Engineer: The target is arginine deiminase from Cutibacterium.

Target sequence: MSGLDAFGLTHGPHGFQLPTQTVAVHVVDNPNNVTLVIDPSQGEQTYQFLTHRLASMGMTIAANGNNSLVFHGRGWTGAYTASADAAALTLRTGPVG

Starting minibinder sequence: LNVEVLFYFFSKEGNLIAIFRYKGKIFKLIYPLKSKDVRVFSLTGDADPKEAERVAREVAERILKENQ

This is the structural model for those sequences.
Amino acid sequence: MSGLDAFGLTHGPHGFQLPTQTVAVHVVDNPNNVTLVIDPSQGEQTYQFLTHRLASMGMTIAANGNNSLVFHGRGWTGAYTASADAAALTLRTGPVG
Amino acid sequence: LNVEVLFYFFSKEGNLIAIFRYKGKIFKLIYPLKSKDVRVFSLTGDADPKEAERVAREVAERILKENQ
């Protein structure tokens, strides 16, 4: 498991974890909005990892299907989706926007 | 149309991918920029497939217009 800081991110929920070998293609690192685009070949693996681990990270899953998750917890809201040609994670907090 | 776009991005292969909330339900759309054959998936339960597709297309086209 790797924390968000392994991808050069400085924001996001403390203790949020991804699979150790996750390869980031693109990152967005804002105080209230973190996005991680990953290699689509890791999309299914990351979906399964998050499905099983989000609860231990203090998150509650609000939607699950089509290799996609919507969740919230610890003052953050998050979404993950994976498709054949793309996979991405976003985490948001603070004022609605 | 009362929709909250939770998250979207454009894939390298030319697809718009988005997660949105509409009438308390959560959906995923995939919108190929070339063919414009939108696909929509309900993530929270049963939904009217014709209404879901119509809303998903409108959401996708709004996102594209905002990114011009």
């Amino acid at each position: 498991m790797s924390g968000l800081d392994a991808f050069g991110l400085t924001h996001g929920p403390h203790g949020f974890q991804l699979p150790t070998q996750t390869v980031a293609v693109h990152v967005v690192d804002n105080p209230n909005n973190v996005t991680l685009v990953i290699d689509p070949s890791q999309g299914e693996q990351t979906y399964q990892f998050l499905t099983h681990r989000l609860a231990s990270m203090g998150m509650t899953i609000a939607a699950n299907g089509n290799n996609s998750l919507v969740f919230h917890g610890r003052g953050w809201t998050g979404a993950y989706t994976a498709s054949a040609d793309a996979a991405a994670l976003t985490l948001r907090t603070g004022p609605v926007g | 149309l009362n929709v909250e776009v939770l998250f979207y991005f454009f894939s390298k292969e030319g697809n718009l991918i988005a997660i949105f909330r509409y009438k308390g339900k959560i959906f995923k759309l995939i919108y190929p920029l070339k063919s414009k054959d939108v696909r929509v998936f309900s993530l929270t339960g049963d939904a009217d497939p014709k209404e879901a597709e119509r809303v998903a297309r409108e959401v996708a086209e709004r996102i594209l217009k905002e990114n011009q």

Analyst: All structures and binding effects here are model predictions, and experiments might show something different.

Engineer: What does changing the binder's leucine 6 to tyrosine do?

Analyst: It gives a predicted gain, and this design becomes the current lead. Leu6, on the binder's first strand, rests against the target's Val70. Tyrosine keeps that contact and also reaches the target's Thr77, so its larger ring probably covers more of the sheet's surface.

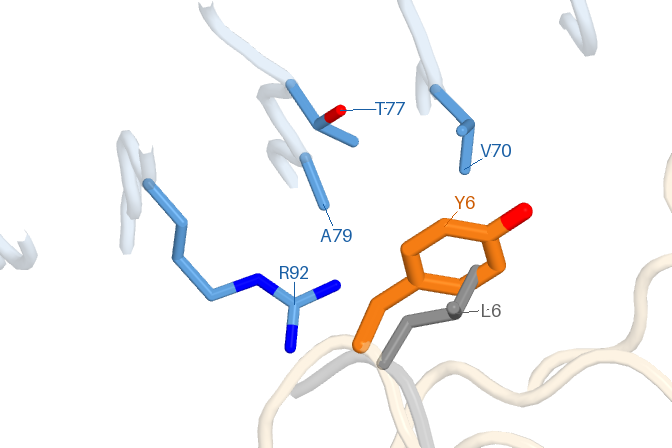
Leucine 6 to tyrosine, with the old side chain in gray, the new one in orange, and target residues Val70, Thr77, Ala79 and Arg92 in blue. In every panel, a dashed line is a polar contact in that particular model; the text follows the consensus of the predictions, so the two can differ.

Engineer: With Tyr6 in place, what about glutamate 13 to asparagine together with isoleucine 19 to threonine?

Analyst: Predicted binding is weaker, so neither is kept. In a binder loop, Asn13 still touches the target's Asp85 and no longer puts a negative charge beside it. On the second strand, however, Thr19 loses the contact that isoleucine makes with the target's Thr81. That may outweigh any relief of repulsion, though the pair doesn't separate the effects.

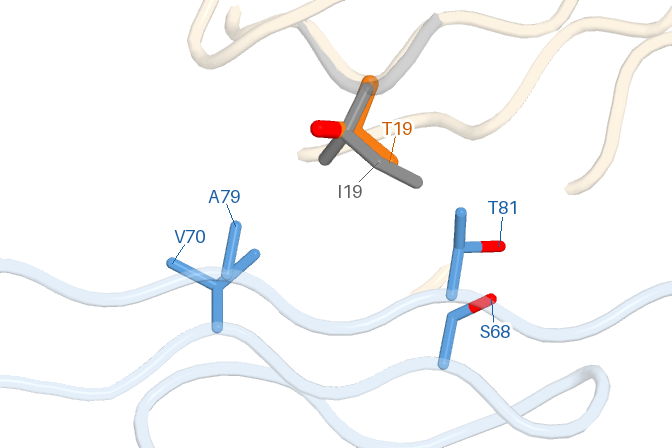
Isoleucine 19 to threonine, with target residues Ser68, Val70, Ala79 and Thr81.

Engineer: And isoleucine 19 to leucine alone?

Analyst: It is about level by the score, and the current lead keeps Ile19. Leucine holds the target's Thr81 and adds Ser68, while the binder's Leu43 loses touch with that same serine. This looks like an even trade.

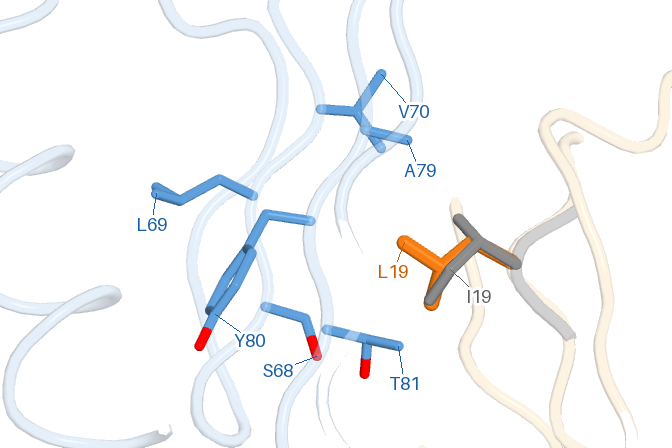
Isoleucine 19 to leucine, near target residues Ser68, Val70 and Thr81.

Engineer: How does leucine 43 to serine fare?

Analyst: It brings a large predicted loss and is dropped. From a binder loop, Leu43 lies against the target's Gly65 and Ser68, whereas serine only grazes the stretch from Ala63 to Asn66. The binder's Lys28 also loses its hydrogen bond and packing with the target's Asn66. A new backbone hydrogen bond from the binder's Ser42 to that asparagine apparently cannot compensate.

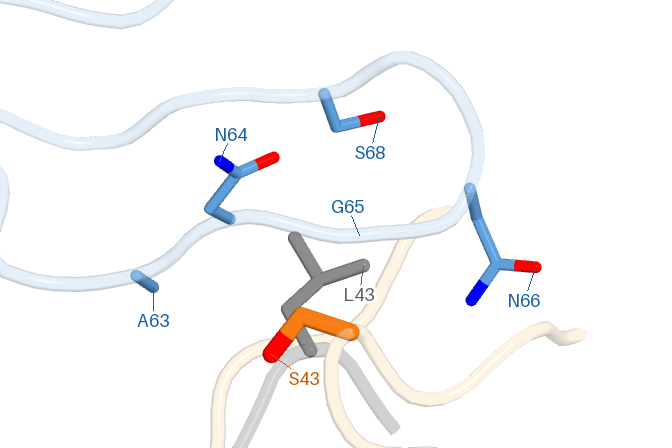
Leucine 43 to serine, with target residues Ala63 to Asn66 and Ser68.

Engineer: What about phenylalanine 9 to tyrosine with serine 11 to alanine?

Analyst: That design is inferior by the score, so the current lead stands. Both positions are on the first strand. Phe9 contacts the target's Thr81, Ala86 and Ala88, while tyrosine keeps only Ala86 and picks up Val37. Ala11 touches the target's Asp85 but lacks the hydroxyl that hydrogen bonds to it. Either change could be responsible.

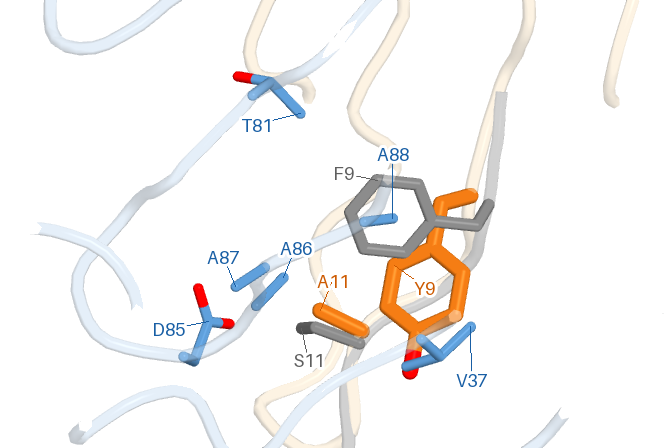
Phenylalanine 9 to tyrosine and serine 11 to alanine, with target residues Val37, Thr81 and Asp85 to Ala88.

Engineer: And phenylalanine 9 to alanine with leucine 43 to histidine?

Analyst: Predicted binding is far weaker, and both are discarded. The binder cannot be placed reliably, so there are no new contacts to read. Removing the ring that covers the target's Thr81, Ala86 and Ala88 while putting a more polar group by its Gly65 may weaken two patches at once.

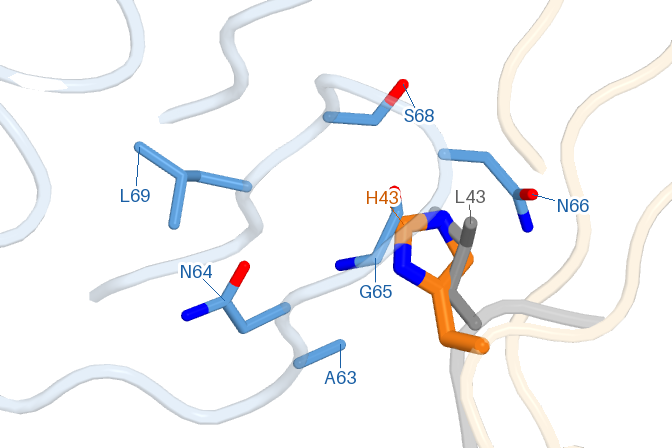
Leucine 43 to histidine, with target residues Ala63 to Asn66, Ser68 and Leu69.

Engineer: What does phenylalanine 7 to isoleucine do?

Analyst: The design is superior by the score, and Ile7 joins Tyr6 in the current lead. This first-strand position keeps the target's Ala79, Ala88 and Thr90, gives up Tyr80 and Thr81, and gains Leu89. The target's Ser68 gains a hydrogen bond from the binder's Lys28 and loses contact with the binder's Leu43. Isoleucine favors strands, and its compact shape may sit better on this patch.

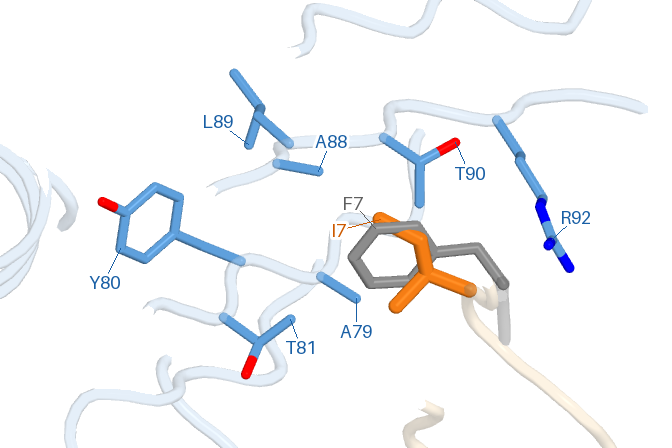
Phenylalanine 7 to isoleucine, with target residues Ala79 to Thr81 and Ala88 to Thr90.

Engineer: How about isoleucine 19 to tryptophan?

Analyst: The predicted loss is large, so Ile19 stays. Isoleucine sits against the target's Thr81, but with tryptophan no trustworthy arrangement of the complex emerges. The double ring is plausibly too bulky for the space, although there are no contacts to confirm it.

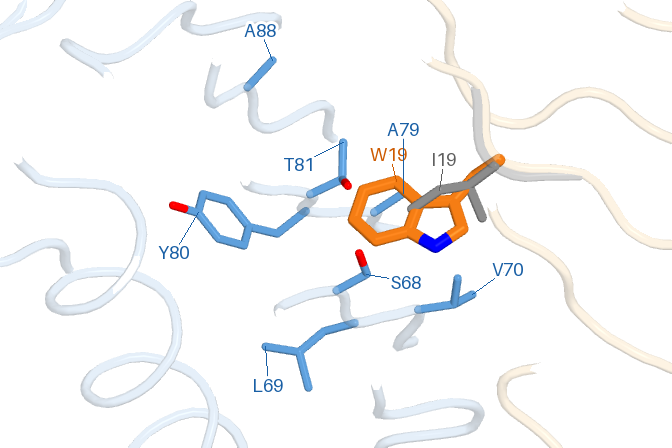
Isoleucine 19 to tryptophan, laid onto the earlier design's pose, with target residues Ser68, Val70, Ala79 and Thr81.

Engineer: What happens with valine 5 to glutamate plus isoleucine 19 to methionine?

Analyst: Predicted binding is weaker, and neither is carried forward. The contacts don't explain it. Glu5 keeps the first strand's backbone hydrogen bond to the target's Arg92, Met19 keeps the target's Thr81 and adds Ser68, and the binder's Phe9 gains the target's Ala87. Glutamate's lower preference for strands or methionine's flexibility might carry a cost.

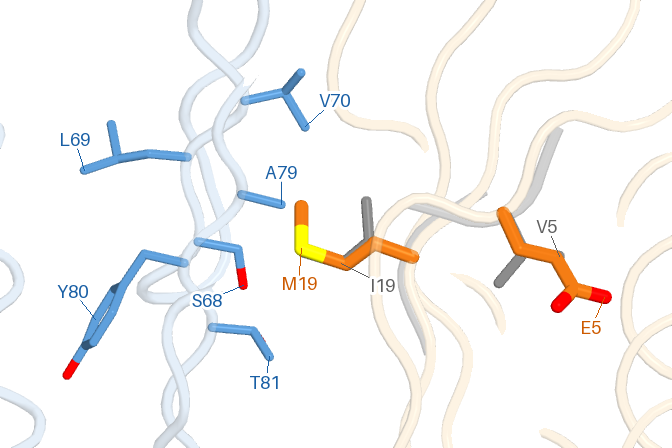
Isoleucine 19 to methionine and valine 5 to glutamate, with target residues Ser68, Val70 and Thr81.

Engineer: And isoleucine 26 to asparagine?

Analyst: It is inferior by the score and is set aside. On the third strand, both side chains meet the target's Ala63 and Val70. Those are nonpolar and offer an amide no side-chain partner, which probably makes asparagine a poorer match. Elsewhere, the binder's Ile7 loses the target's Ala79, while its Leu43 regains the target's Ser68.

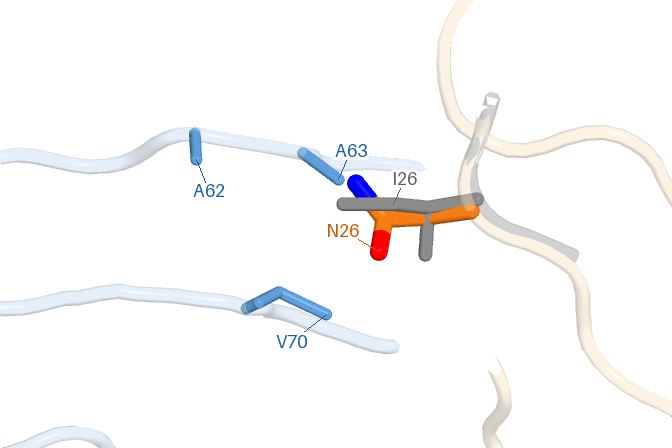
Isoleucine 26 to asparagine, with target residues Ala62, Ala63 and Val70.

Engineer: What does leucine 43 to alanine give?

Analyst: A large predicted loss, so Leu43 remains. Leucine covers the target's Gly65, but alanine hardly reaches that region. The binder's Lys28 also loses its hydrogen bonds to the target's Asn66 and Ser68, and its packing against Asn66. Since serine behaves similarly, the position seems to need leucine's bulk, perhaps partly to support the lysine.

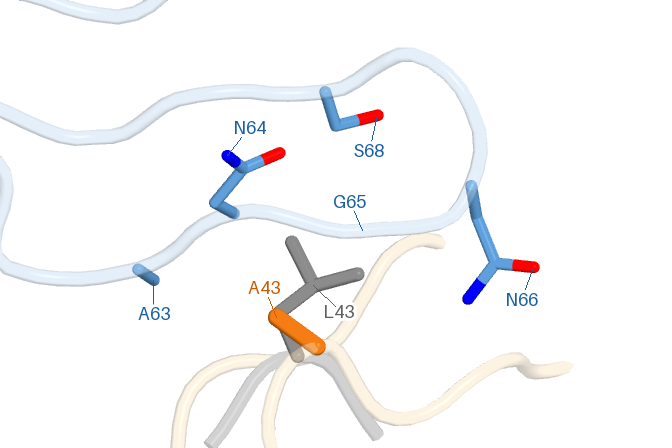
Leucine 43 to alanine, with target residues Ala63 to Asn66 and Ser68.

Engineer: How does serine 11 to proline compare?

Analyst: Predicted binding is weaker, and the current lead keeps serine. Proline touches the target's Asp85 and Ala86 but cannot donate serine's hydrogen bond to Asp85. The binder's Asn15 loses its bond to that aspartate too, which likely leaves the charge less well satisfied.

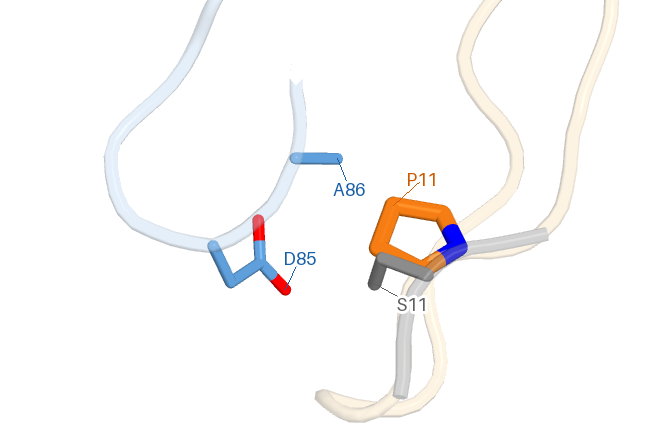
Serine 11 to proline, with target residues Asp85 and Ala86.

Engineer: What about phenylalanine 9 to valine with isoleucine 19 to leucine?

Analyst: That is a predicted gain, and both enter the current lead. Val9 keeps the target's Ala86 and Ala88 but lets go of Thr81, while Leu19 holds that threonine and adds the target's Ser68. Leucine alone makes little difference in an earlier design, which hints at valine or the combination, but valine is not tested alone.

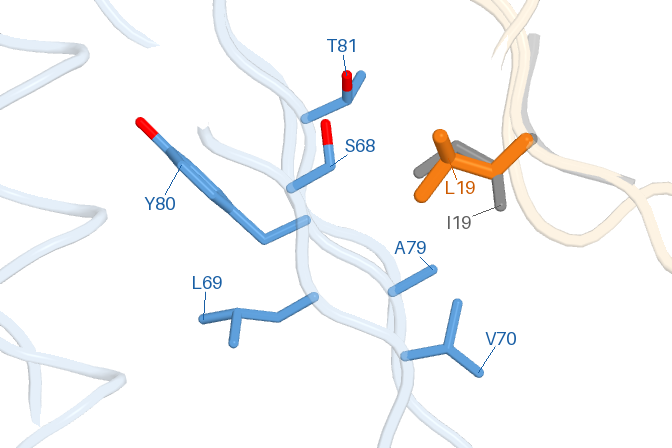
Isoleucine 19 to leucine, with target residues Ser68, Val70, Ala79 and Thr81.

Engineer: From there, what does phenylalanine 41 to leucine do?

Analyst: Predicted binding is essentially unchanged, and Phe41 stays. Either side chain leans on the target's Asn66 from the fourth strand, so this contact doesn't seem to require an aromatic ring.

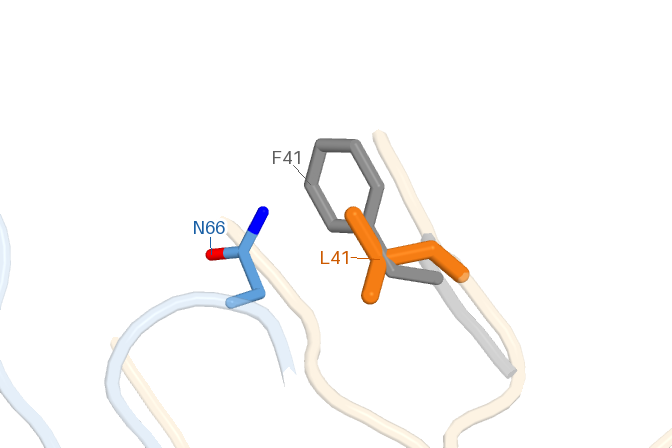
Phenylalanine 41 to leucine, with target residue Asn66.

Engineer: And leucine 1 to methionine?

Analyst: It is about even by the score and isn't adopted. At the binder's tip, neither residue makes lasting contact with the target, which fits the lack of effect.

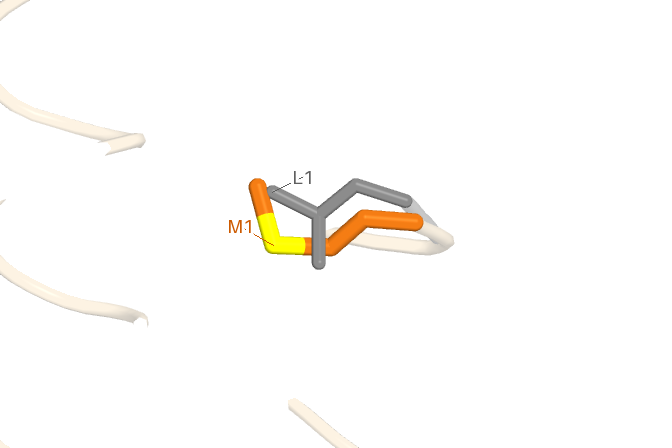
Leucine 1 to methionine, with no target residue near enough to be drawn.

Engineer: What about glutamate 13 to lysine?

Analyst: There is no clear predicted gain or loss, so Glu13 stays. Both residues touch the target's Asp85. A positive charge might be expected to help there, but no salt bridge appears, and water around the loop may dampen the attraction.

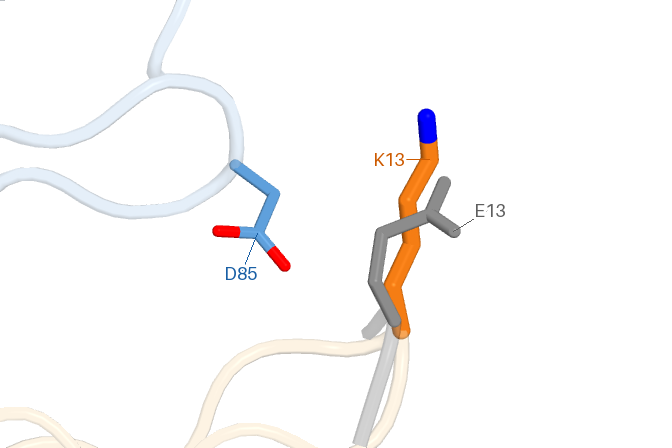
Glutamate 13 to lysine, with target residue Asp85.

Engineer: Which design is best overall?

Analyst: The one combining leucine 6 to tyrosine, phenylalanine 7 to isoleucine, phenylalanine 9 to valine and isoleucine 19 to leucine. Its predicted binding is far stronger than the starting design's, and its interface is modelled with confidence.

Its sequence is: LNVEVYIYVFSKEGNLIALFRYKGKIFKLIYPLKSKDVRVFSLTGDADPKEAERVAREVAERILKENQ

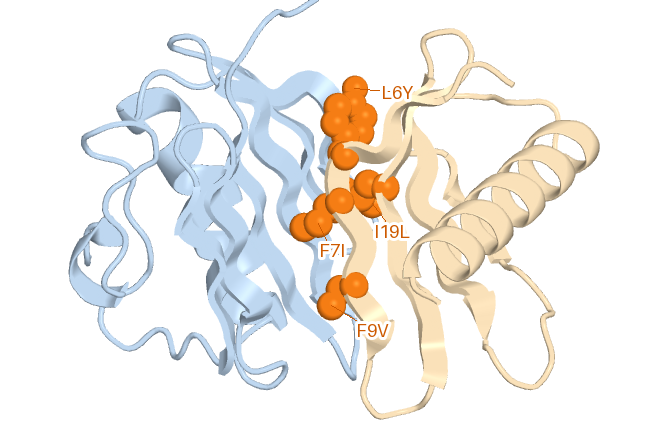
The whole final complex, with the target in pale blue, the binder in pale orange, and side chains that differ from the start as orange spheres.

Engineer: So what does this target want from a binder?

Analyst: The predictions favor largely nonpolar side chains sized to fit the target's strands. Tyr6 spans the target's Val70 and Thr77, while compact Ile7 and Val9 cover the patch around its Ala88. Binder position 19 suits leucine or isoleucine against the target's Thr81, position 26 suits isoleucine against its Ala63 and Val70, and position 43 suits leucine over its Gly65.

Hydrogen bonds frame that packing. The binder's Ser11 and Asn15 bond to the target's Asp85, Lys28 to the target's Asn66 and Ser68, and the backbone at positions 5 and 6 to the target's Arg92.

The predictions most strongly disfavor a small residue at binder position 43 or tryptophan at 19, and also argue against asparagine at 26 and proline at 11. Positions 1, 13 and 41 tolerate the single changes tried, without a predicted benefit.